# Side-chain replacements in a nanobody designed against a scallop galectin

The site on this galectin from Mizuhopecten yessoensis posed a problem of charge and shape. Lysine and arginine side chains lay among histidines, a tryptophan and aliphatic residues, so a binder had to accommodate positive charge while covering nonpolar surface.

Target sequence: MPIPGDMTAGRIVTISGTPRTGCKRFTINLECVKTAIKDIAFHIDVRMQRLGHSHQVIRNSCIRGRWGDEEKHVPYFPFQANASFDITILSEHDMFKVAVNNQHFTEFYHRMLKLDRINVINISGDVQLTKISFQ

Starting nanobody: QVQLQESGGGLVQAGGSLRLSCAASGSIFEDFDLDWDRQAPGKQRELVATIDEDGEASYADSVKGRFTISRDNAKNTVYLQMNSLKPEDTAVYYCNAIPGHLGEPDDEYWGQGTQVTVSS

The predicted pose of the binder on its target:
Amino acid sequence: MPIPGDMTAGRIVTISGTPRTGCKRFTINLECVKTAIKDIAFHIDVRMQRLGHSHQVIRNSCIRGRWGDEEKHVPYFPFQANASFDITILSEHDMFKVAVNNQHFTEFYHRMLKLDRINVINISGDVQLTKISFQ
Amino acid sequence: QVQLQESGGGLVQAGGSLRLSCAASGSIFEDFDLDWDRQAPGKQRELVATIDEDGEASYADSVKGRFTISRDNAKNTVYLQMNSLKPEDTAVYYCNAIPGHLGEPDDEYWGQGTQVTVSS
């Protein structure tokens, strides 16, 4: 989905959705798509609890085909199957700040420095989306 | 990218056994956690077995002791040995691959499913 404008400092994306019953995983990518090249500036990989696997929210980047270092620490796990969520991503000068259900969740320092090239949001997995809004 | 193909389903009498296979095309099979899910008519899909990159297996309570998941990374194949089958095990069985760590590939993959029917 194209982002109207870009993700320079001050921009806000809000994603509203509900993980479905049995959801194992869903992802949110802020991407730089230009001609045949796709970079992932900010990758959020939400993994639900499932048999022998703990829940996780893994953040990373994939720039020029190379995944960076995974960021796995979370203060809490705010997602539940069949419960709606609002994820808010605020772009600041040095970082993305992420809130879930109006509670601060985590931060991700910019690795893709050309924020004006971030032009696509891609959401995948077993999640029902109700709204994506930009400000 | 990965394509998954299940096989080994069929009709079996209660108390019998089947072995399901799921073959993957692609070069990076060993980087995945591998799941078997099933869906009976009119019911939600449920996870029945999982095996991680290190070969650690876990099972739903409804199949524990009767089903065994295993993987052969050299053949890019995951198996589900189903023993002491019950009519309640009747379902379409799906193979599912989820990246164990972030890296290439970053995608989740599903097979088309194989029917298992257990008669009384």
């Amino acid at each position: 989905m194209p982002i109207p404008g870009d993700m320079t400092a001050g921009r806000i994306v809000t994603i509203s959705g509900t993980p479905r019953t049995g959801c194992k995983r869903f992802t949110i990518n802020l991407e730089c798509v230009k001609t045949a090249i796709k970079d992932i500036a900010f990758h959020i990989d939400v993994r639900m609890q499932r048999l022998g696997h703990s829940h996780q929210v893994i953040r990373n980047s994939c720039i020029r085909g190379r995944w960076g270092d995974e960021e796995k620490h979370v203060p809490y796990f705010p997602f539940q199957a069949n419960a709606s969520f609002d994820i808010t991503i605020l772009s600041e000068h040095d970082m993305f700040k992420v809130a879930v259900n109006n509670q601060h969740f985590t931060e991700f320092y910019h690795r893709m420095l050309k924020l004006d090239r971030i032009n696509v949001i891609n959401i995948s997995g077993d999640v029902q989306l109700t709204k994506i809004s930009f400000q | 990218q990965v394509q998954l193909q299940e096989s080994g389903g069929g009709l079996v009498q209660a108390g019998g056994s089947l072995r399901l296979s799921c073959a993957a095309s692609g070069s990076i099979f060993e980087d995945f956690d591998l799941d078997w899910d099933r869906q009976a008519p009119g019911k939600q899909r449920e996870l029945v077995a999982t095996i991680d990159e290190d070969g650690e297996a876990s099972y739903a309570d409804s199949v524990k002791g009767r089903f065994t998941i295993s993987r052969d990374n050299a053949k890019n194949t995951v198996y589900l040995q189903m023993n002491s089958l019950k009519p309640e095990d009747t379902a379409v069985y799906y193979c599912n691959a989820i990246p164990g760590h972030l890296g290439e590939p970053d995608d989740e993959y599903w097979g088309q499913g194989t029917q298992v029917t257990v008669s009384s």

Residues are numbered sequentially along each chain, not by an antibody scheme. All structures and outcomes came from computational prediction, with no laboratory measurement. Each round tested one replacement in the working design, the best design up to that point.

## P99S

In the binder's CDR3, P99 rested against target R25 and made a backbone hydrogen bond to target R47. P99S was predicted to be a large loss for binding. Serine's backbone bonded to R25 instead, and binder L102 lost its bond to target E70. The proline ring may have held the loop in register.

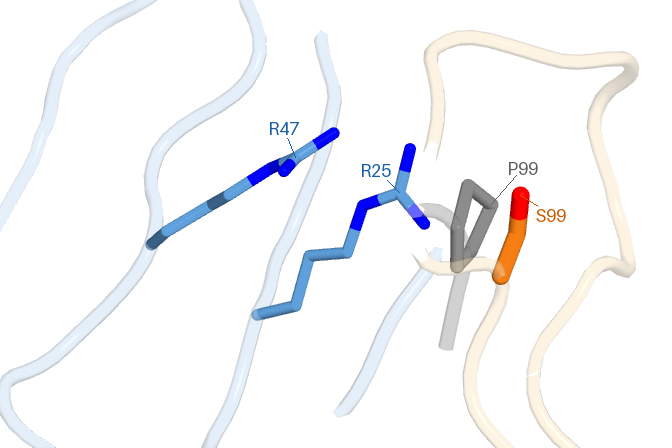
P99S with target R25 and R47; in the close-ups the old side chain is gray, the new one orange and target residues blue. These views use one predicted model apiece and draw its polar contacts as dashes; the text follows the consensus of the predictions, so the two can differ.

## G100D

Binder G100, in CDR3, only grazed target R47. Against the working design, G100D lowered predicted affinity. Aspartate formed no salt bridge with R47, and binder D106 lost its contacts with target R25 and W67, suggesting a disturbed loop.

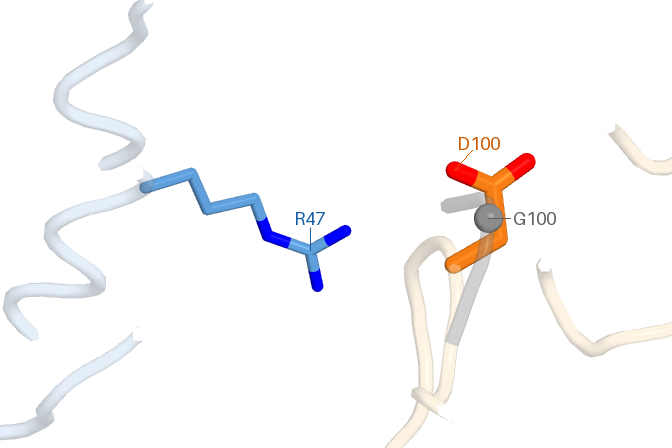
G100D with target R47.

## L102Y

The binder's CDR3 residue L102 packed against target H43, D45, I58 and E70, and its backbone bonded to E70. With L102Y, the modelled complex weakened greatly. Tyrosine hydrogen-bonded to target N60 and E70 and reached W67, but left D45 and I58. The new bonds apparently did not compensate for leucine's fit.

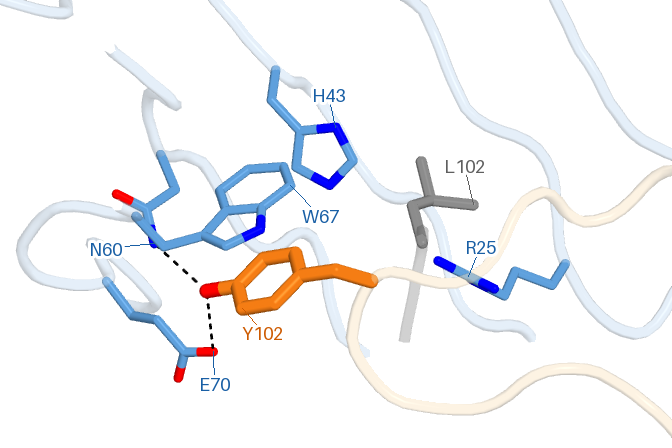
L102Y, with the old binder laid onto the new pose, beside target R25, H43, N60, W67 and E70.

## I98V

Binder I98, in CDR3, lay against target K24. The predicted consequence of I98V was much weaker binding. No reliable pose emerged, but the shorter valine may have covered the lysine's hydrocarbon stem less well.

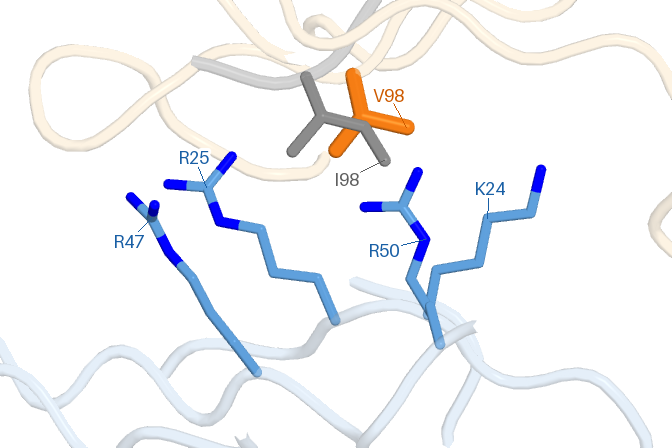
I98V with target K24, R25, R47 and R50.

## I98T

Threonine next replaced the same isoleucine beside target K24. After I98T, the binder was expected to hold the target far more loosely, again without a dependable pose. Since both smaller residues fared poorly, lost bulk was a likelier explanation than polarity alone.

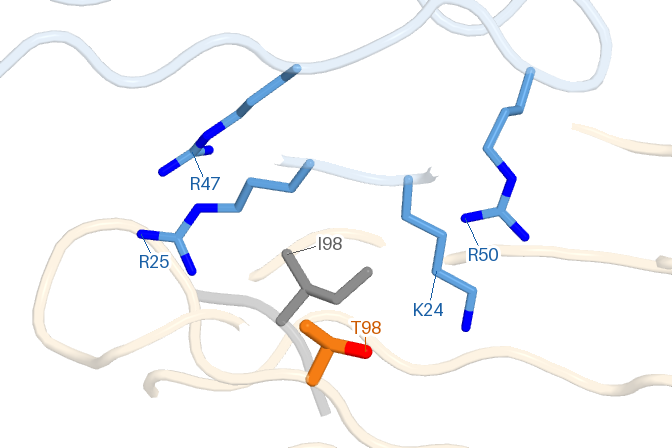
I98T with target K24, R25, R47 and R50.

## G100Q

Glutamine replaced binder G100 at the fringe of target R47. Next to the working design, the G100Q variant was predicted to bind worse. Its backbone bonded to R47, but binder L102 lost contact with target E70. Both charged and neutral replacements had now cost predicted binding, so the loop probably needed glycine's small size or flexibility.

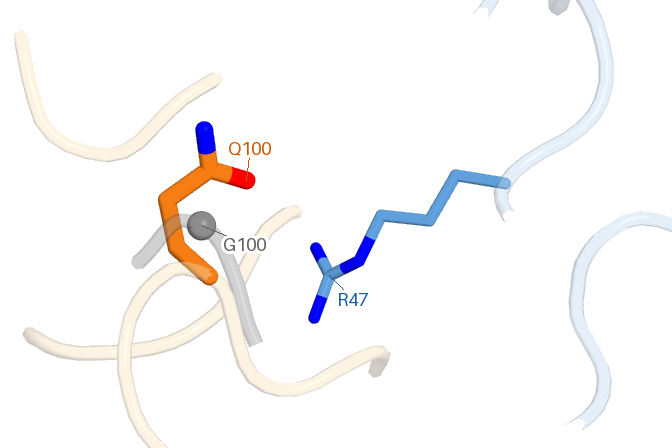
G100Q with target R47.

## Y59L

Binder Y59, in CDR2, made marginal contact with target L51. Y59L registered as a loss for predicted binding. Leucine was equally peripheral, while binder L102 slipped off target H43 and I58 and onto W67. The local contacts did not explain this distant change.

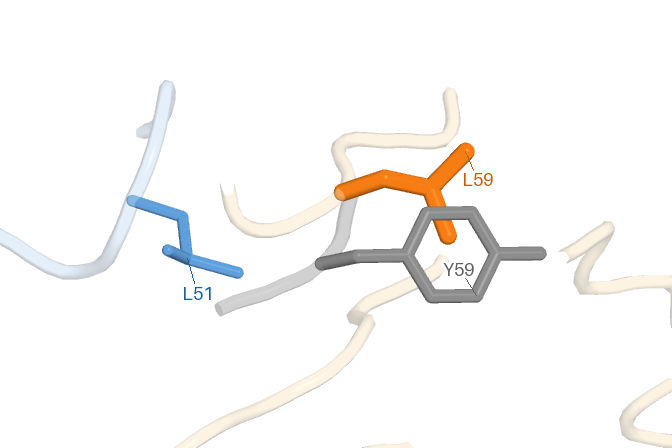
Y59L with target L51.

## G103A

In CDR3, binder G103 brushed target W67. G103A kept predicted affinity near baseline, and the working design was retained. Alanine also only brushed W67, and minor contacts shifted elsewhere. A methyl group appeared to be tolerated here.

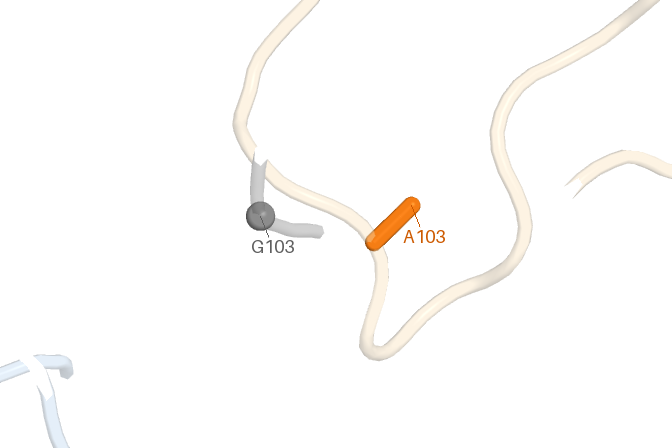
G103A, with the old binder laid onto the new pose.

## E104D

The binder's CDR3 residue E104 lightly touched target G65 and W67. Owing to E104D, the modelled complex weakened sharply. No pose could be assigned with confidence. Charge was conserved, which pointed to chain length or backbone preference, although the slight original contacts left the cause unclear.

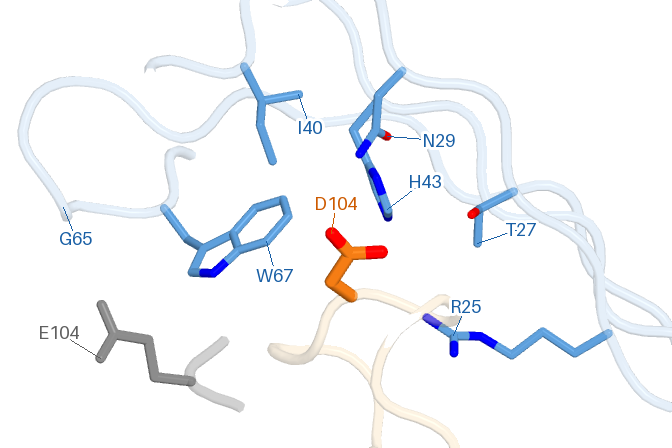
E104D, laid onto the earlier design's pose, with target R25, T27, N29, I40, H43, G65 and W67.

## N96D

Binder N96, at the base of CDR3, hydrogen-bonded to target K24. The computed result of N96D was greatly weakened binding, and the pose was uncertain. Binder D35 and D37 already paired with that lysine, so another carboxylate may have crowded like charges together.

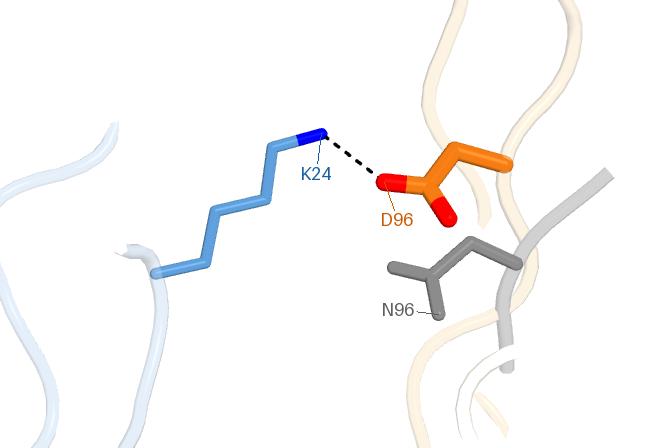
N96D with target K24.

## D33G

In CDR1, binder D33 leaned on target H53. After D33G, the predicted grip on the target was far looser. Glycine made no lasting contact, and binder D106 parted from target R25 and W67. The aspartate may have supported both the H53 contact and the seating of CDR3.

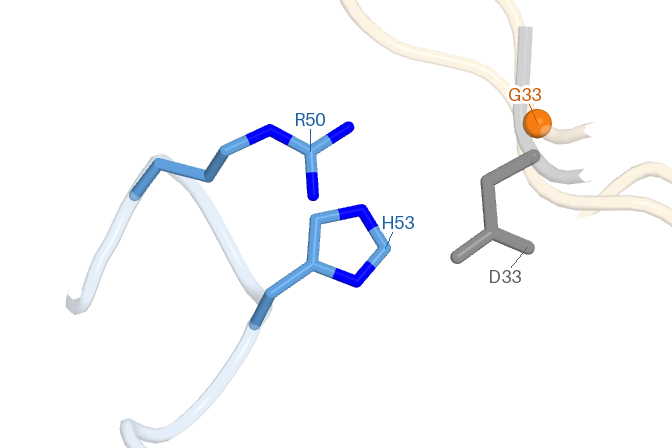
D33G with target R50 and H53.

## D35N

Binder D35, also in CDR1, formed salt bridges with target K24 and R50. The D35N variant was predicted to bind far worse than the working design and yielded no trustworthy pose. Asparagine preserved the size but removed the charge, implying that the ion pairs mattered.

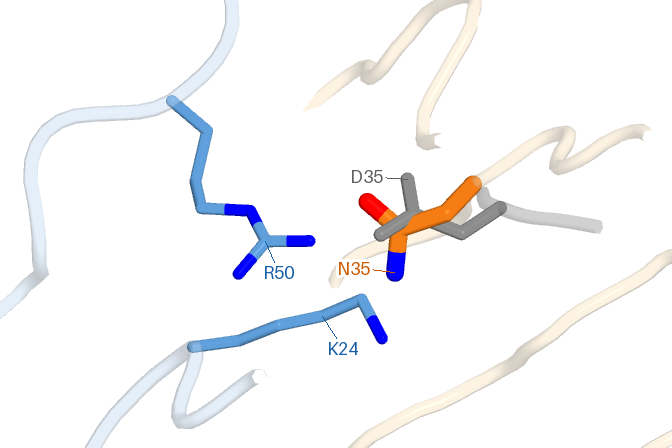
D35N with target K24 and R50.

## D52P

The binder's CDR2 residue D52 skimmed target H53. In the model, D52P was a major loss for binding. Proline packed against H53, but CDR3 gave up contacts with target H43, W67 and E70. The constrained backbone may have shifted how the whole binder sat.

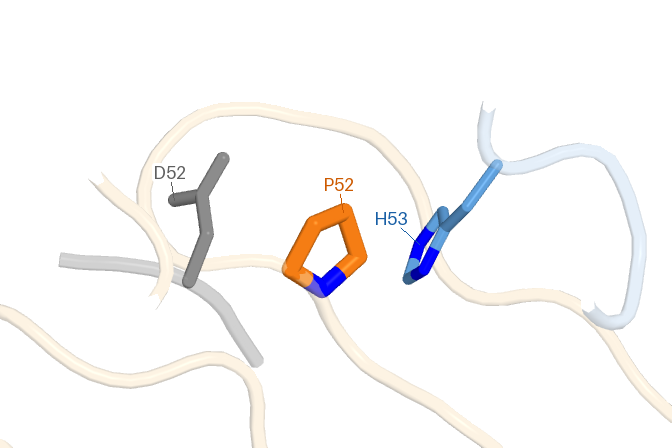
D52P with target H53.

## S58P

Binder S58, in CDR2, sat against target L51. Relative to the working design, S58P cut predicted affinity steeply and left the pose unresolved. Proline lacks a backbone NH and may have distorted the binder strand facing L51.

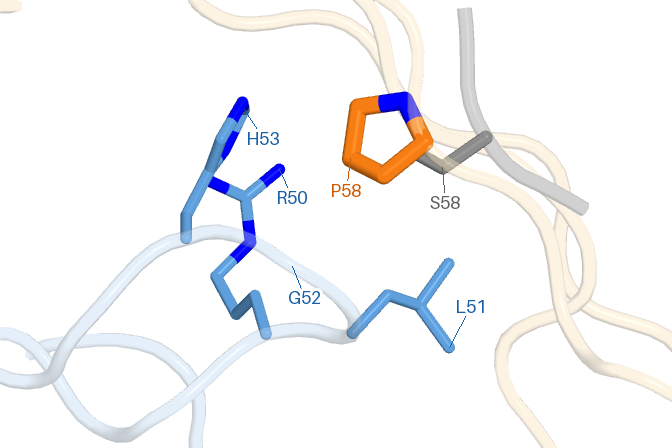
S58P with target R50, L51, G52 and H53.

## P105T

In CDR3, binder P105 had no consistent target contact. With P105T, the modelled complex strengthened, and this variant became the working design. Threonine only grazed target W67, but binder E108 gained a salt bridge with target R25, and binder D106 reached target H43. Binder L102 traded packing on target I58 and E70 for W67. Removing the ring probably let the loop settle differently.

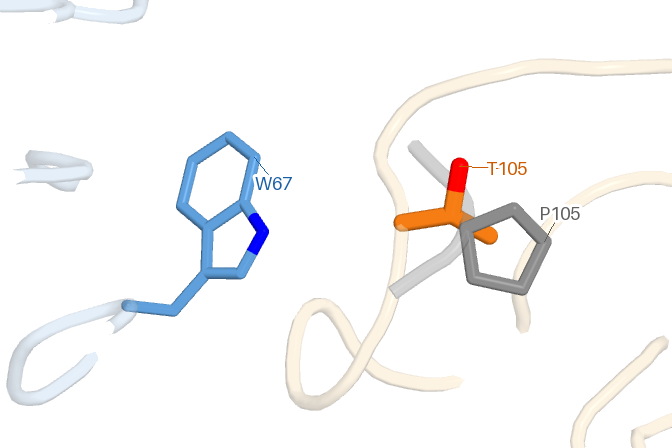
P105T with target W67.

## G103V

With T105 in place, valine replaced binder G103 at the edge of target W67. The expected consequence of G103V was much weaker binding. Valine made no stable contact, and although binder E104 reached W67, binder L102 and D106 both left it. Alanine had been tolerated in the earlier background, so the larger, branched side chain may have strained the loop.

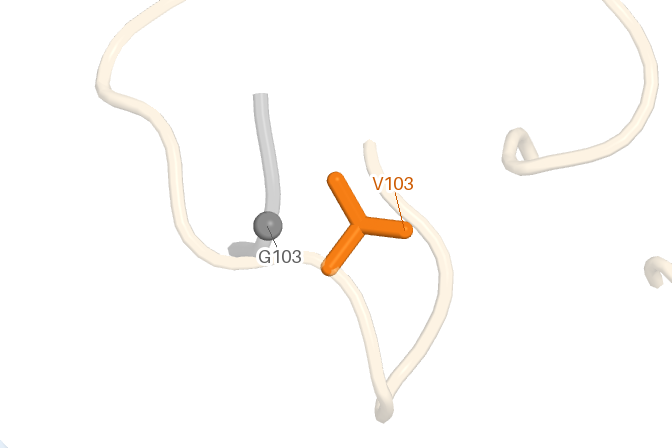
G103V, with the old binder laid onto the new pose.

## E56K

Binder E56, in CDR2, had no persistent contact with the target. After E56K, the binder was predicted to hold the target more tightly, and the replacement was carried forward. Lysine made no persistent contact either, so the contacts did not explain the gain. It may have eased repulsion among the binder's own acidic residues.

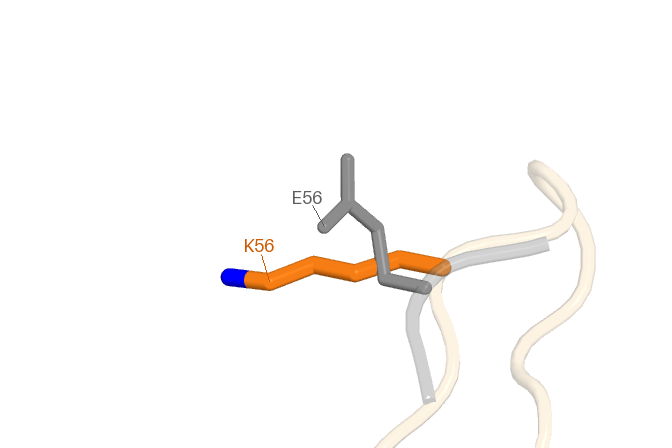
E56K in close-up.

## The final design

The best design combined P105T and E56K. It was predicted to bind far better than the starting nanobody, with a confidently modelled interface.

Final sequence: QVQLQESGGGLVQAGGSLRLSCAASGSIFEDFDLDWDRQAPGKQRELVATIDEDGKASYADSVKGRFTISRDNAKNTVYLQMNSLKPEDTAVYYCNAIPGHLGETDDEYWGQGTQVTVSS

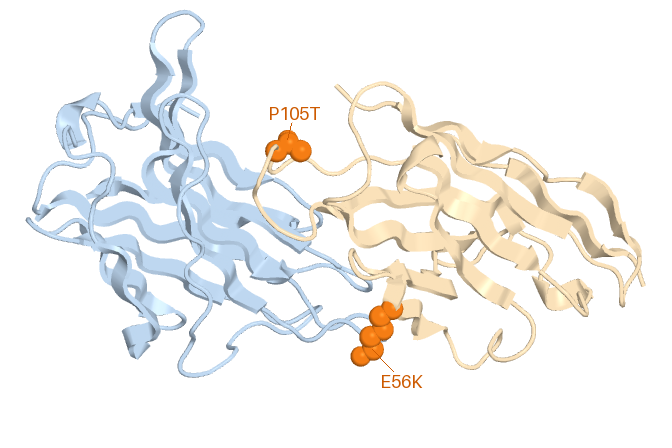
The final complex, with the target pale blue, the binder pale orange and the side chains that differ from the start as orange spheres.

## What the target wants from a binder

The predictions favored a specific arrangement around target K24: carboxylates at binder D35 and D37, a neutral amide at N96 and a full-length isoleucine at I98. D35 also paired with target R50, and binder E108 with target R25. Binder L47, T50 and D33 covered the target's R50, L51 and H53 patch. Of these positions, D37, L47, T50 and E108 were never varied, so their roles rested on modelled contacts alone.

In CDR3, the models preferred leucine to tyrosine at binder position 102, against target H43, I58 and W67, while the untested binder D106 engaged target R25, N29, H43 and W67. They also favored proline at 99, glycine at 100, a small residue at 103, glutamate at 104 and threonine at 105, and in CDR2 lysine at 56 and tyrosine at 59.

The predictions argued against neutralizing binder D35, adding charge at N96, trimming D33 or I98, and placing proline at 52 or 58. A new local contact did not guarantee better predicted binding, and both gains came from positions with little or no direct contact with the target.